The starting design was a nanobody modelled against a bacterial thioesterase domain-containing protein, with its CDRs and part of its framework lying against the target's helices and loops.

Target sequence: MLSTEQMNAHTRNTLVGHLGIDFTVSEDGYVEATMPVDERTIQSYGYLHGGATIALAETVAGVGTFSIALPDKSCVGMQISASHISSARTGETVVAKGQIIHRGKSTHVWDVNVYAVDDNRLISTIRVTNAIVKNRNPSIFAE

Starting nanobody: EVQLVESGGGLVQAGGSLRLSCVASGIDLEVAAMAWYRQPPGNERDWVATIFFDLLWYADSVKGRFTVSRDNAKNTLYLQMNSLEPEDTATYYCWDKNRNIWGQGTLVTVSS

Computed backbone of the complex, before any changes:
Amino acid sequence: MLSTEQMNAHTRNTLVGHLGIDFTVSEDGYVEATMPVDERTIQSYGYLHGGATIALAETVAGVGTFSIALPDKSCVGMQISASHISSARTGETVVAKGQIIHRGKSTHVWDVNVYAVDDNRLISTIRVTNAIVKNRNPSIFAE
Amino acid sequence: EVQLVESGGGLVQAGGSLRLSCVASGIDLEVAAMAWYRQPPGNERDWVATIFFDLLWYADSVKGRFTVSRDNAKNTLYLQMNSLEPEDTATYYCWDKNRNIWGQGTLVTVSS
């Protein structure tokens, strides 16, 4: 598995860094990351945007699968299903806790639960499915 | 603009050595997941090696003969190929795994 320092360095100059996502735990099949609730991640009423929460969960599962598949395979997101349970307000921090629940040859399925850091309130529960693909026919990907 | 440019290919006799270079522009190789692939004539591209930070992986067919390295100051990826065999004949490509960007390739021909 990649270290949290490697995960953060790799994602710094992407949407992940733009949203303030910070990887804090990296273990085989288990990844945690935090995200602030601030002007980058709120919706128009000042609450954490449900889409930002989904981006956090996809990031945790995506980087987790990327770390497992790294040598000779690629991963792509297939499906995300999210249930938003509670809101979070500007000034809070949320933590996504991602656990791989199916580690197949063709698919990975992750359970990603998002909590408020200060009171451990469940913000969202999210299922992420990633496809594992071989790197074939590179010309399709060149353009 | 992101570009990868391979060089160093050529004709070499079996048992010989060759070093390929991949010069990157527009990306930082220090934090990129980079790979070498090869495409033998009339065949699909095969994975050769991957480098990410200090982690290295090799295909079984090249393990012990090929070495990947990176020079961060020159933003250049290298493939050192030793004990070359005719079956190593292929066009060699470097690949940015995350951005899905390929170089144009460099041809290596190993004569018996």

Numbering runs sequentially along each chain and follows no antibody scheme. Every structure and outcome here is a computed prediction, untested by experiment.

In CDR2, the binder's F52 packed against target L2, H10, F66 and L70, while its F53 lay on the helix carrying Q6 and A9. Binder W47, T50 and W57 gathered around the target loop at P71. From CDR3, K97 reached the backbone of that loop, and N98 hydrogen-bonded to target H10. Binder Y37 and W95 met target N135, and binder R45 and W102 rested on target P138. This was the first working design, the best so far, on which each variant was built and against which it was judged.

The swap F53R lowered the predicted affinity. The binder's phenylalanine had covered target Q6 and A9, and with arginine the complex could not be modelled with confidence. A flexible, charged side chain is probably a poor substitute for a flat ring over an alanine methyl group, though there was no reliable structure to show it.

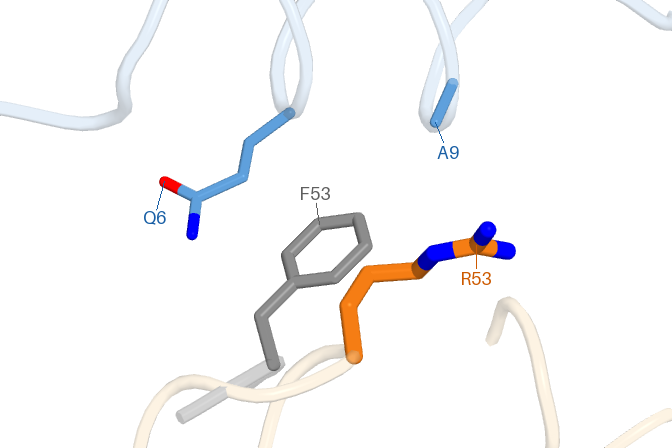
F53R beside target Q6 and A9, with the old side chain in gray, the new one in orange and target residues in blue. Each close-up shows one of several predicted models, with close polar atoms joined by dashes; the discussion ignores those that don't recur across predictions.

Applied together, V31L and T50Y were predicted to be detrimental to binding. The backbone of binder V31, in CDR1, had hydrogen-bonded to target H10, and T50 had both packed on target P71 and bonded to its backbone. The variant had no dependable placement on the target. Tyrosine may have been too large for the threonine's niche, but the loss could not be assigned to either swap alone.

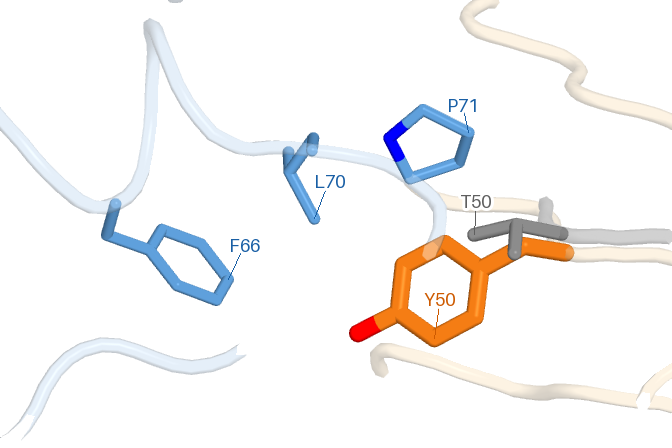
T50Y near target F66, L70 and P71.

With N98S, affinity was expected to stay put. The asparagine had bonded to target H10 and packed on H10 and F66, whereas serine only grazed H10. Elsewhere, binder V31 picked up packing on target A9. Either that compensated or the asparagine's contacts were worth little. The swap was not kept.

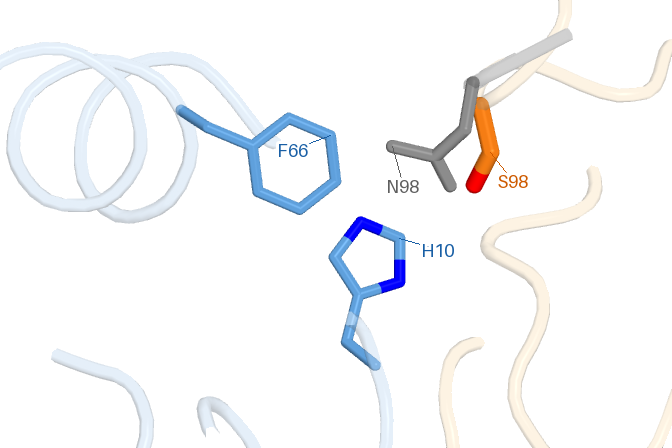
N98S next to target H10 and F66.

The binder was next modified by N100Y, and its modelled affinity held about steady. This CDR3 asparagine had made no consistent contact. Tyrosine reached far enough to hydrogen-bond to the backbone of target C75 and pack on P138, yet the added contacts brought no clear advantage, and N100 stayed.

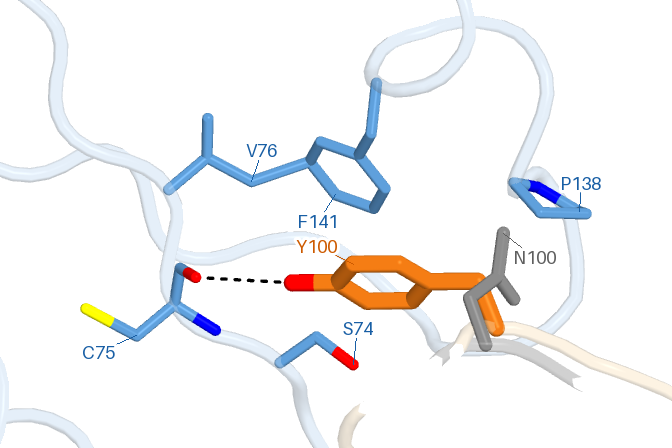
N100Y among target S74, C75, V76, P138 and F141.

The variant carrying F52M and N98D gained predicted strength over the working design. Methionine packed on the same target residues as phenylalanine had: L2, H10, F66 and L70. Aspartate kept the hydrogen bond and packing with H10 but left F66, and binder V31 gained packing on target A9. A flexible nonpolar chain might fit this patch more closely than a rigid ring, and a carboxylate can pair well with histidine, but this variant could not separate the two effects. Both swaps entered the working design.

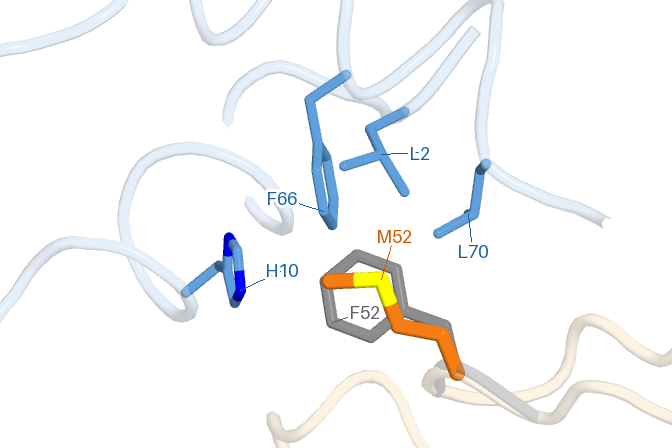
F52M against target L2, H10, F66 and L70.

N100H left the computed affinity essentially unchanged. In the updated working design, binder N100 had rested on target R136. Histidine instead just brushed target S74, while the framework residue E44 formed a salt bridge with R136. The exchange appeared to be an even one, and it was not adopted.

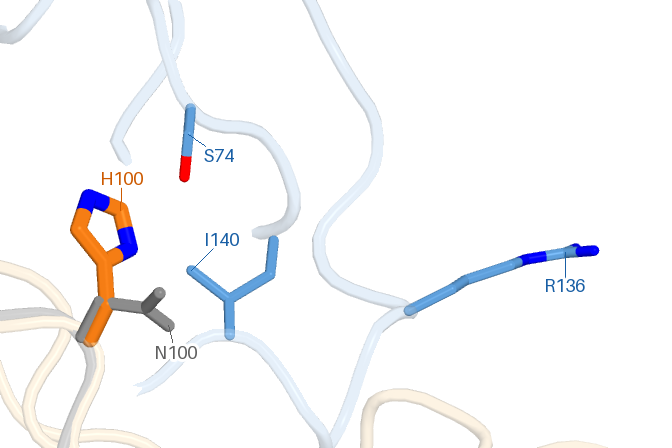
N100H with target S74, R136 and I140.

Combined, A33I and F53W were predicted to harm binding. Isoleucine turned the alanine's glancing contact with target F66 and L70 into real packing, but tryptophan held only A9, where F53 had by now covered Q6, A9 and H10. Binder L55 gained target Q6, and K97 gained hydrogen bonds to target S74 and N135. Against that, V31 lost its packing on target A9, M52 on F66 and D98 on H10. The added bulk may have pushed the binder out of register, though neither swap was tested alone.

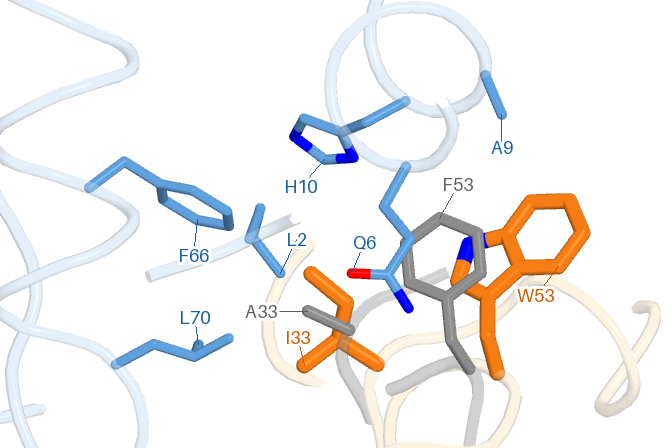
F53W and A33I with target L2, Q6, A9, H10, F66 and L70.

With F53L, the expected affinity decreased. Leucine still packed on target Q6 and A9 but no longer on H10, and a salt bridge between binder E44 and target R136 did not make up the difference. Nonpolar character alone seemed insufficient here, perhaps because a branched side chain lacks the ring's reach along the helix.

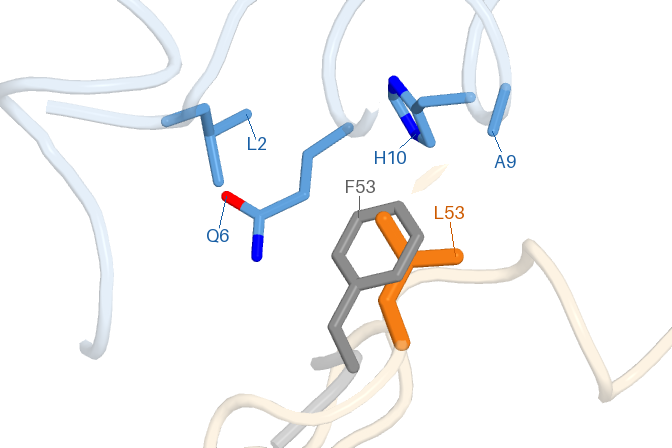
F53L alongside target L2, Q6, A9 and H10.

When L55G and D98E were introduced together, modelled affinity fell sharply. Binder L55 had only skimmed target L2, while D98 had bonded to and packed on target H10. No trustworthy binding arrangement emerged for the variant. Glycine could have loosened CDR2, or the longer glutamate could have fitted badly beside H10, and the result did not distinguish between them.

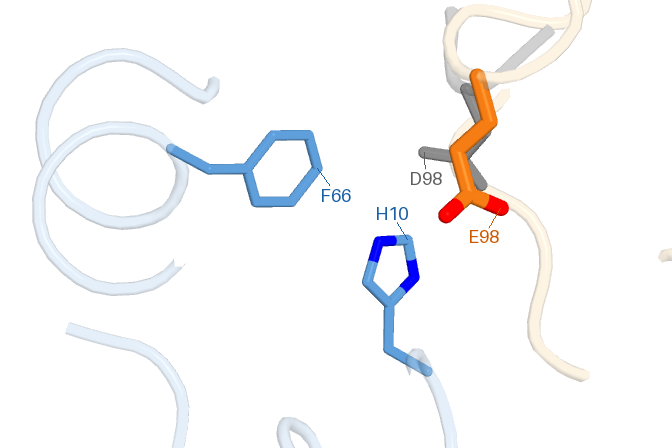
D98E near target H10 and F66.

The M52F variant, which restored phenylalanine while retaining D98, lost predicted strength against the working design. The ring packed on target L2, H10 and L70 but missed F66, which methionine had reached, and binder V31 lost its packing on target A9. This isolated a benefit of methionine, at least alongside D98, plausibly because it can bend to follow an uneven surface. M52 stayed.

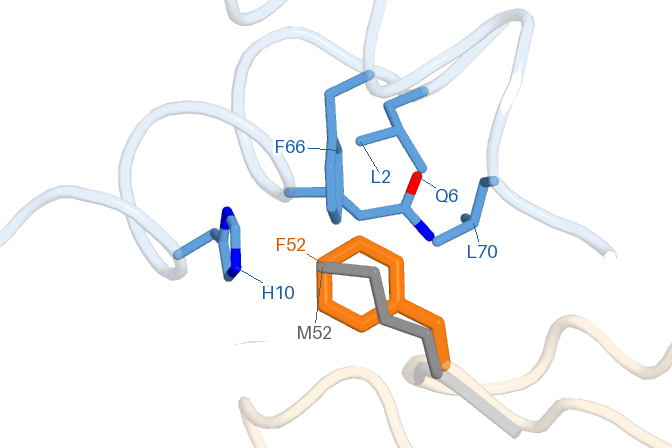
M52F amid target L2, Q6, H10, F66 and L70.

The swap D98F reduced the computed affinity. Phenylalanine packed on target H10 and added F66, but could not make the aspartate's hydrogen bond to H10. Serine had given up that bond at no evident cost, so the bulk or hydrophobicity of the ring seemed a likelier cause than the missing bond alone.

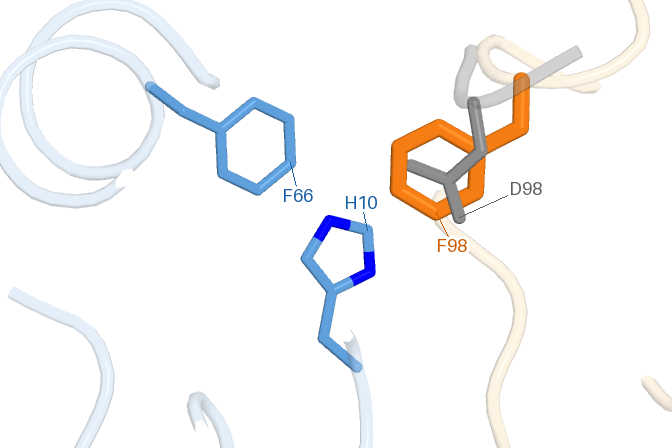
D98F facing target H10 and F66.

Applied to the working design, F53Y was predicted to be strongly detrimental. Tyrosine packed on target Q6 and hydrogen-bonded to its backbone, but abandoned A9 and H10. Binder V31 also lost its packing on target A9, as did D98 on H10. Accommodating the extra hydroxyl may have pulled the ring off its seat and disturbed its neighbours, at a cost far beyond the value of the new bond.

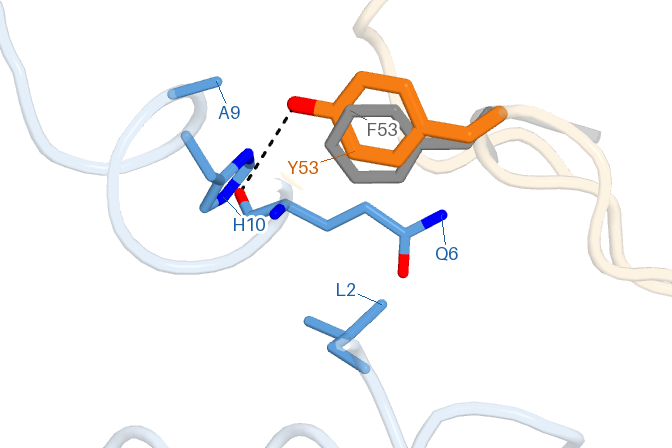
F53Y by target L2, Q6, A9 and H10.

With K97Q, affinity was expected to increase. The lysine had packed on target F66 and L70 and bonded to the backbones of L70 and K73. Glutamine kept the F66 packing and the K73 bond while releasing L70, and the backbone of binder V31 regained its hydrogen bond to target H10. A neutral amide may be cheaper to bury than a charged amine, particularly beside a loop with its own lysine. Q97 joined M52 and D98 in the working design.

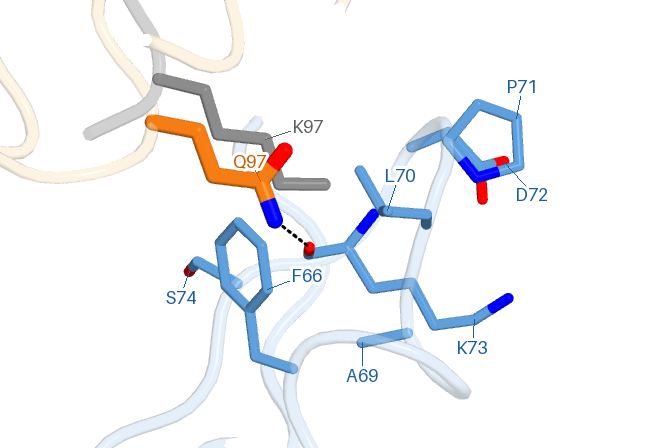
K97Q with target F66 and the stretch from A69 to S74.

The binder was then altered by D98A, and its predicted affinity remained about level. Aspartate's hydrogen bond to target H10 disappeared, leaving alanine in only faint contact with H10 and F66. As with serine, a small residue served about as well, suggesting that the bond contributed little overall. D98 was retained.

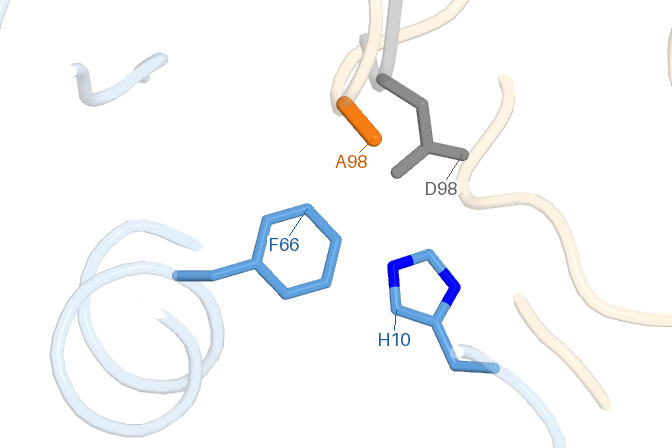
D98A adjacent to target H10 and F66.

The N100H variant, now built with Q97 present, was modelled to interact more strongly than the working design. Asparagine had scarcely touched target N135, whereas histidine packed on the strand residue S74, and binder R45 lost its packing on target P138. The same swap had been neutral alongside K97, when it only brushed S74. Removing the lysine may have let the ring settle there, or spared it a nearby positive charge. H100 was carried forward.

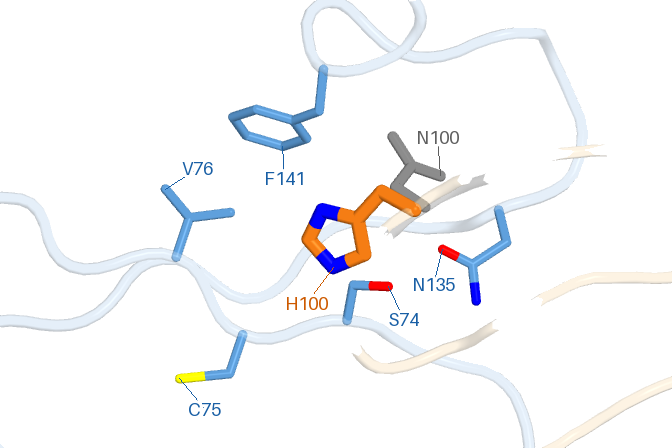
N100H beside target S74, C75, V76, N135 and F141.

W95L kept the computed affinity roughly where it was. Leucine packed on target N135 just as this CDR3 tryptophan had. Binder R45 recovered its contact with target P138, while Q97 lost its packing on target F66. The large indole appeared dispensable, but with no gain on offer, W95 stayed.

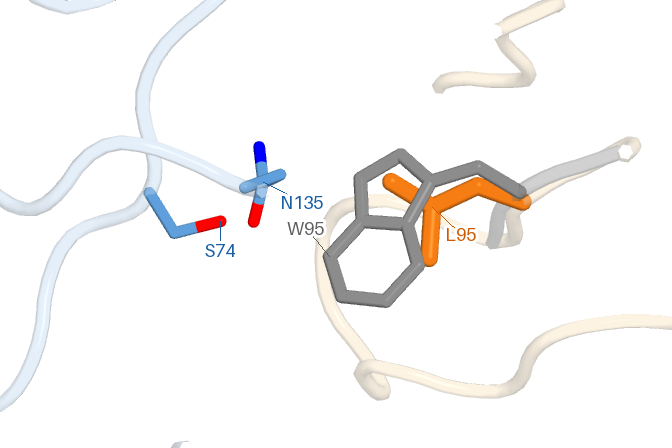
W95L near target S74 and N135.

The swap F53S was predicted to weaken binding. Serine made only a fleeting contact with target Q6, in place of the ring's packing on Q6, A9 and H10. Binder L55 moved onto Q6, and D98 lost the packing on target F66 that it had in this working design. A small polar side chain presumably left too much of the helix uncovered, and F53 remained.

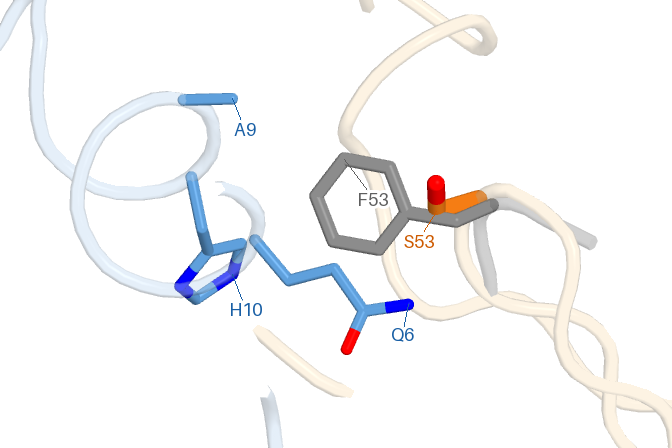
F53S opposite target Q6, A9 and H10.

The best design overall carried F52M, K97Q, N98D and N100H. Its predicted binding was far better than that of the starting nanobody, and its interface was modelled with confidence.

Final sequence: EVQLVESGGGLVQAGGSLRLSCVASGIDLEVAAMAWYRQPPGNERDWVATIMFDLLWYADSVKGRFTVSRDNAKNTLYLQMNSLEPEDTATYYCWDQDRHIWGQGTLVTVSS

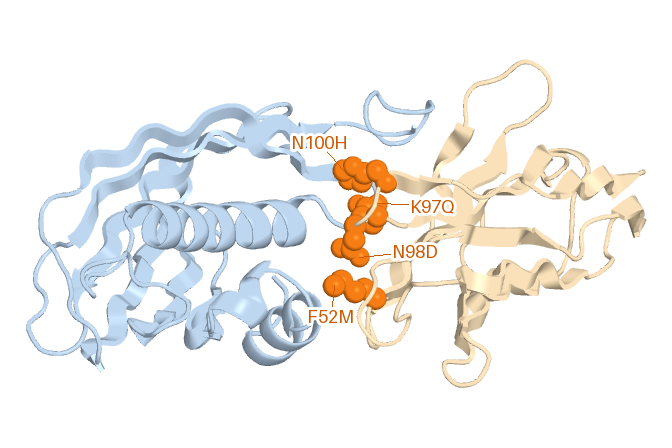
The whole final complex, with the target in pale blue, the binder in pale orange and the side chains that differ from the start as orange spheres.

On this target, the predictions favor close nonpolar packing over the helical surface at Q6, A9, H10 and F66. Binder position 53 did best with phenylalanine spanning Q6, A9 and H10, and every variant that replaced it fared worse. At position 52, flexible methionine was preferred to phenylalanine against target L2, H10 and F66. The binder's V31 completed this patch on A9 and H10.

Along the target's loops and strand, the predictions favor neutral glutamine over lysine at binder position 97, where it ended up bonding to the backbone of target K73 and to N135. With that glutamine present, they favor histidine at 100, against target S74. Binder W47, T50 and W57 held the loop around target P71, and Y37, W95 and W102 met target N135. Most of these were never varied alone, so their role rests on the modelled contacts, although position 95 accepted leucine. Position 98 tolerated small or compact polar residues, with or without a bond to target H10.

The predictions argue against a bulky ring at 98 and against charge, a hydroxyl or a smaller side chain at 53. They also disfavor the pairs V31L with T50Y, A33I with F53W, and L55G with D98E, without settling which member was responsible. Above all, they favor keeping the packing on the target's Q6–H10 helix intact over trading it for new hydrogen bonds or salt bridges.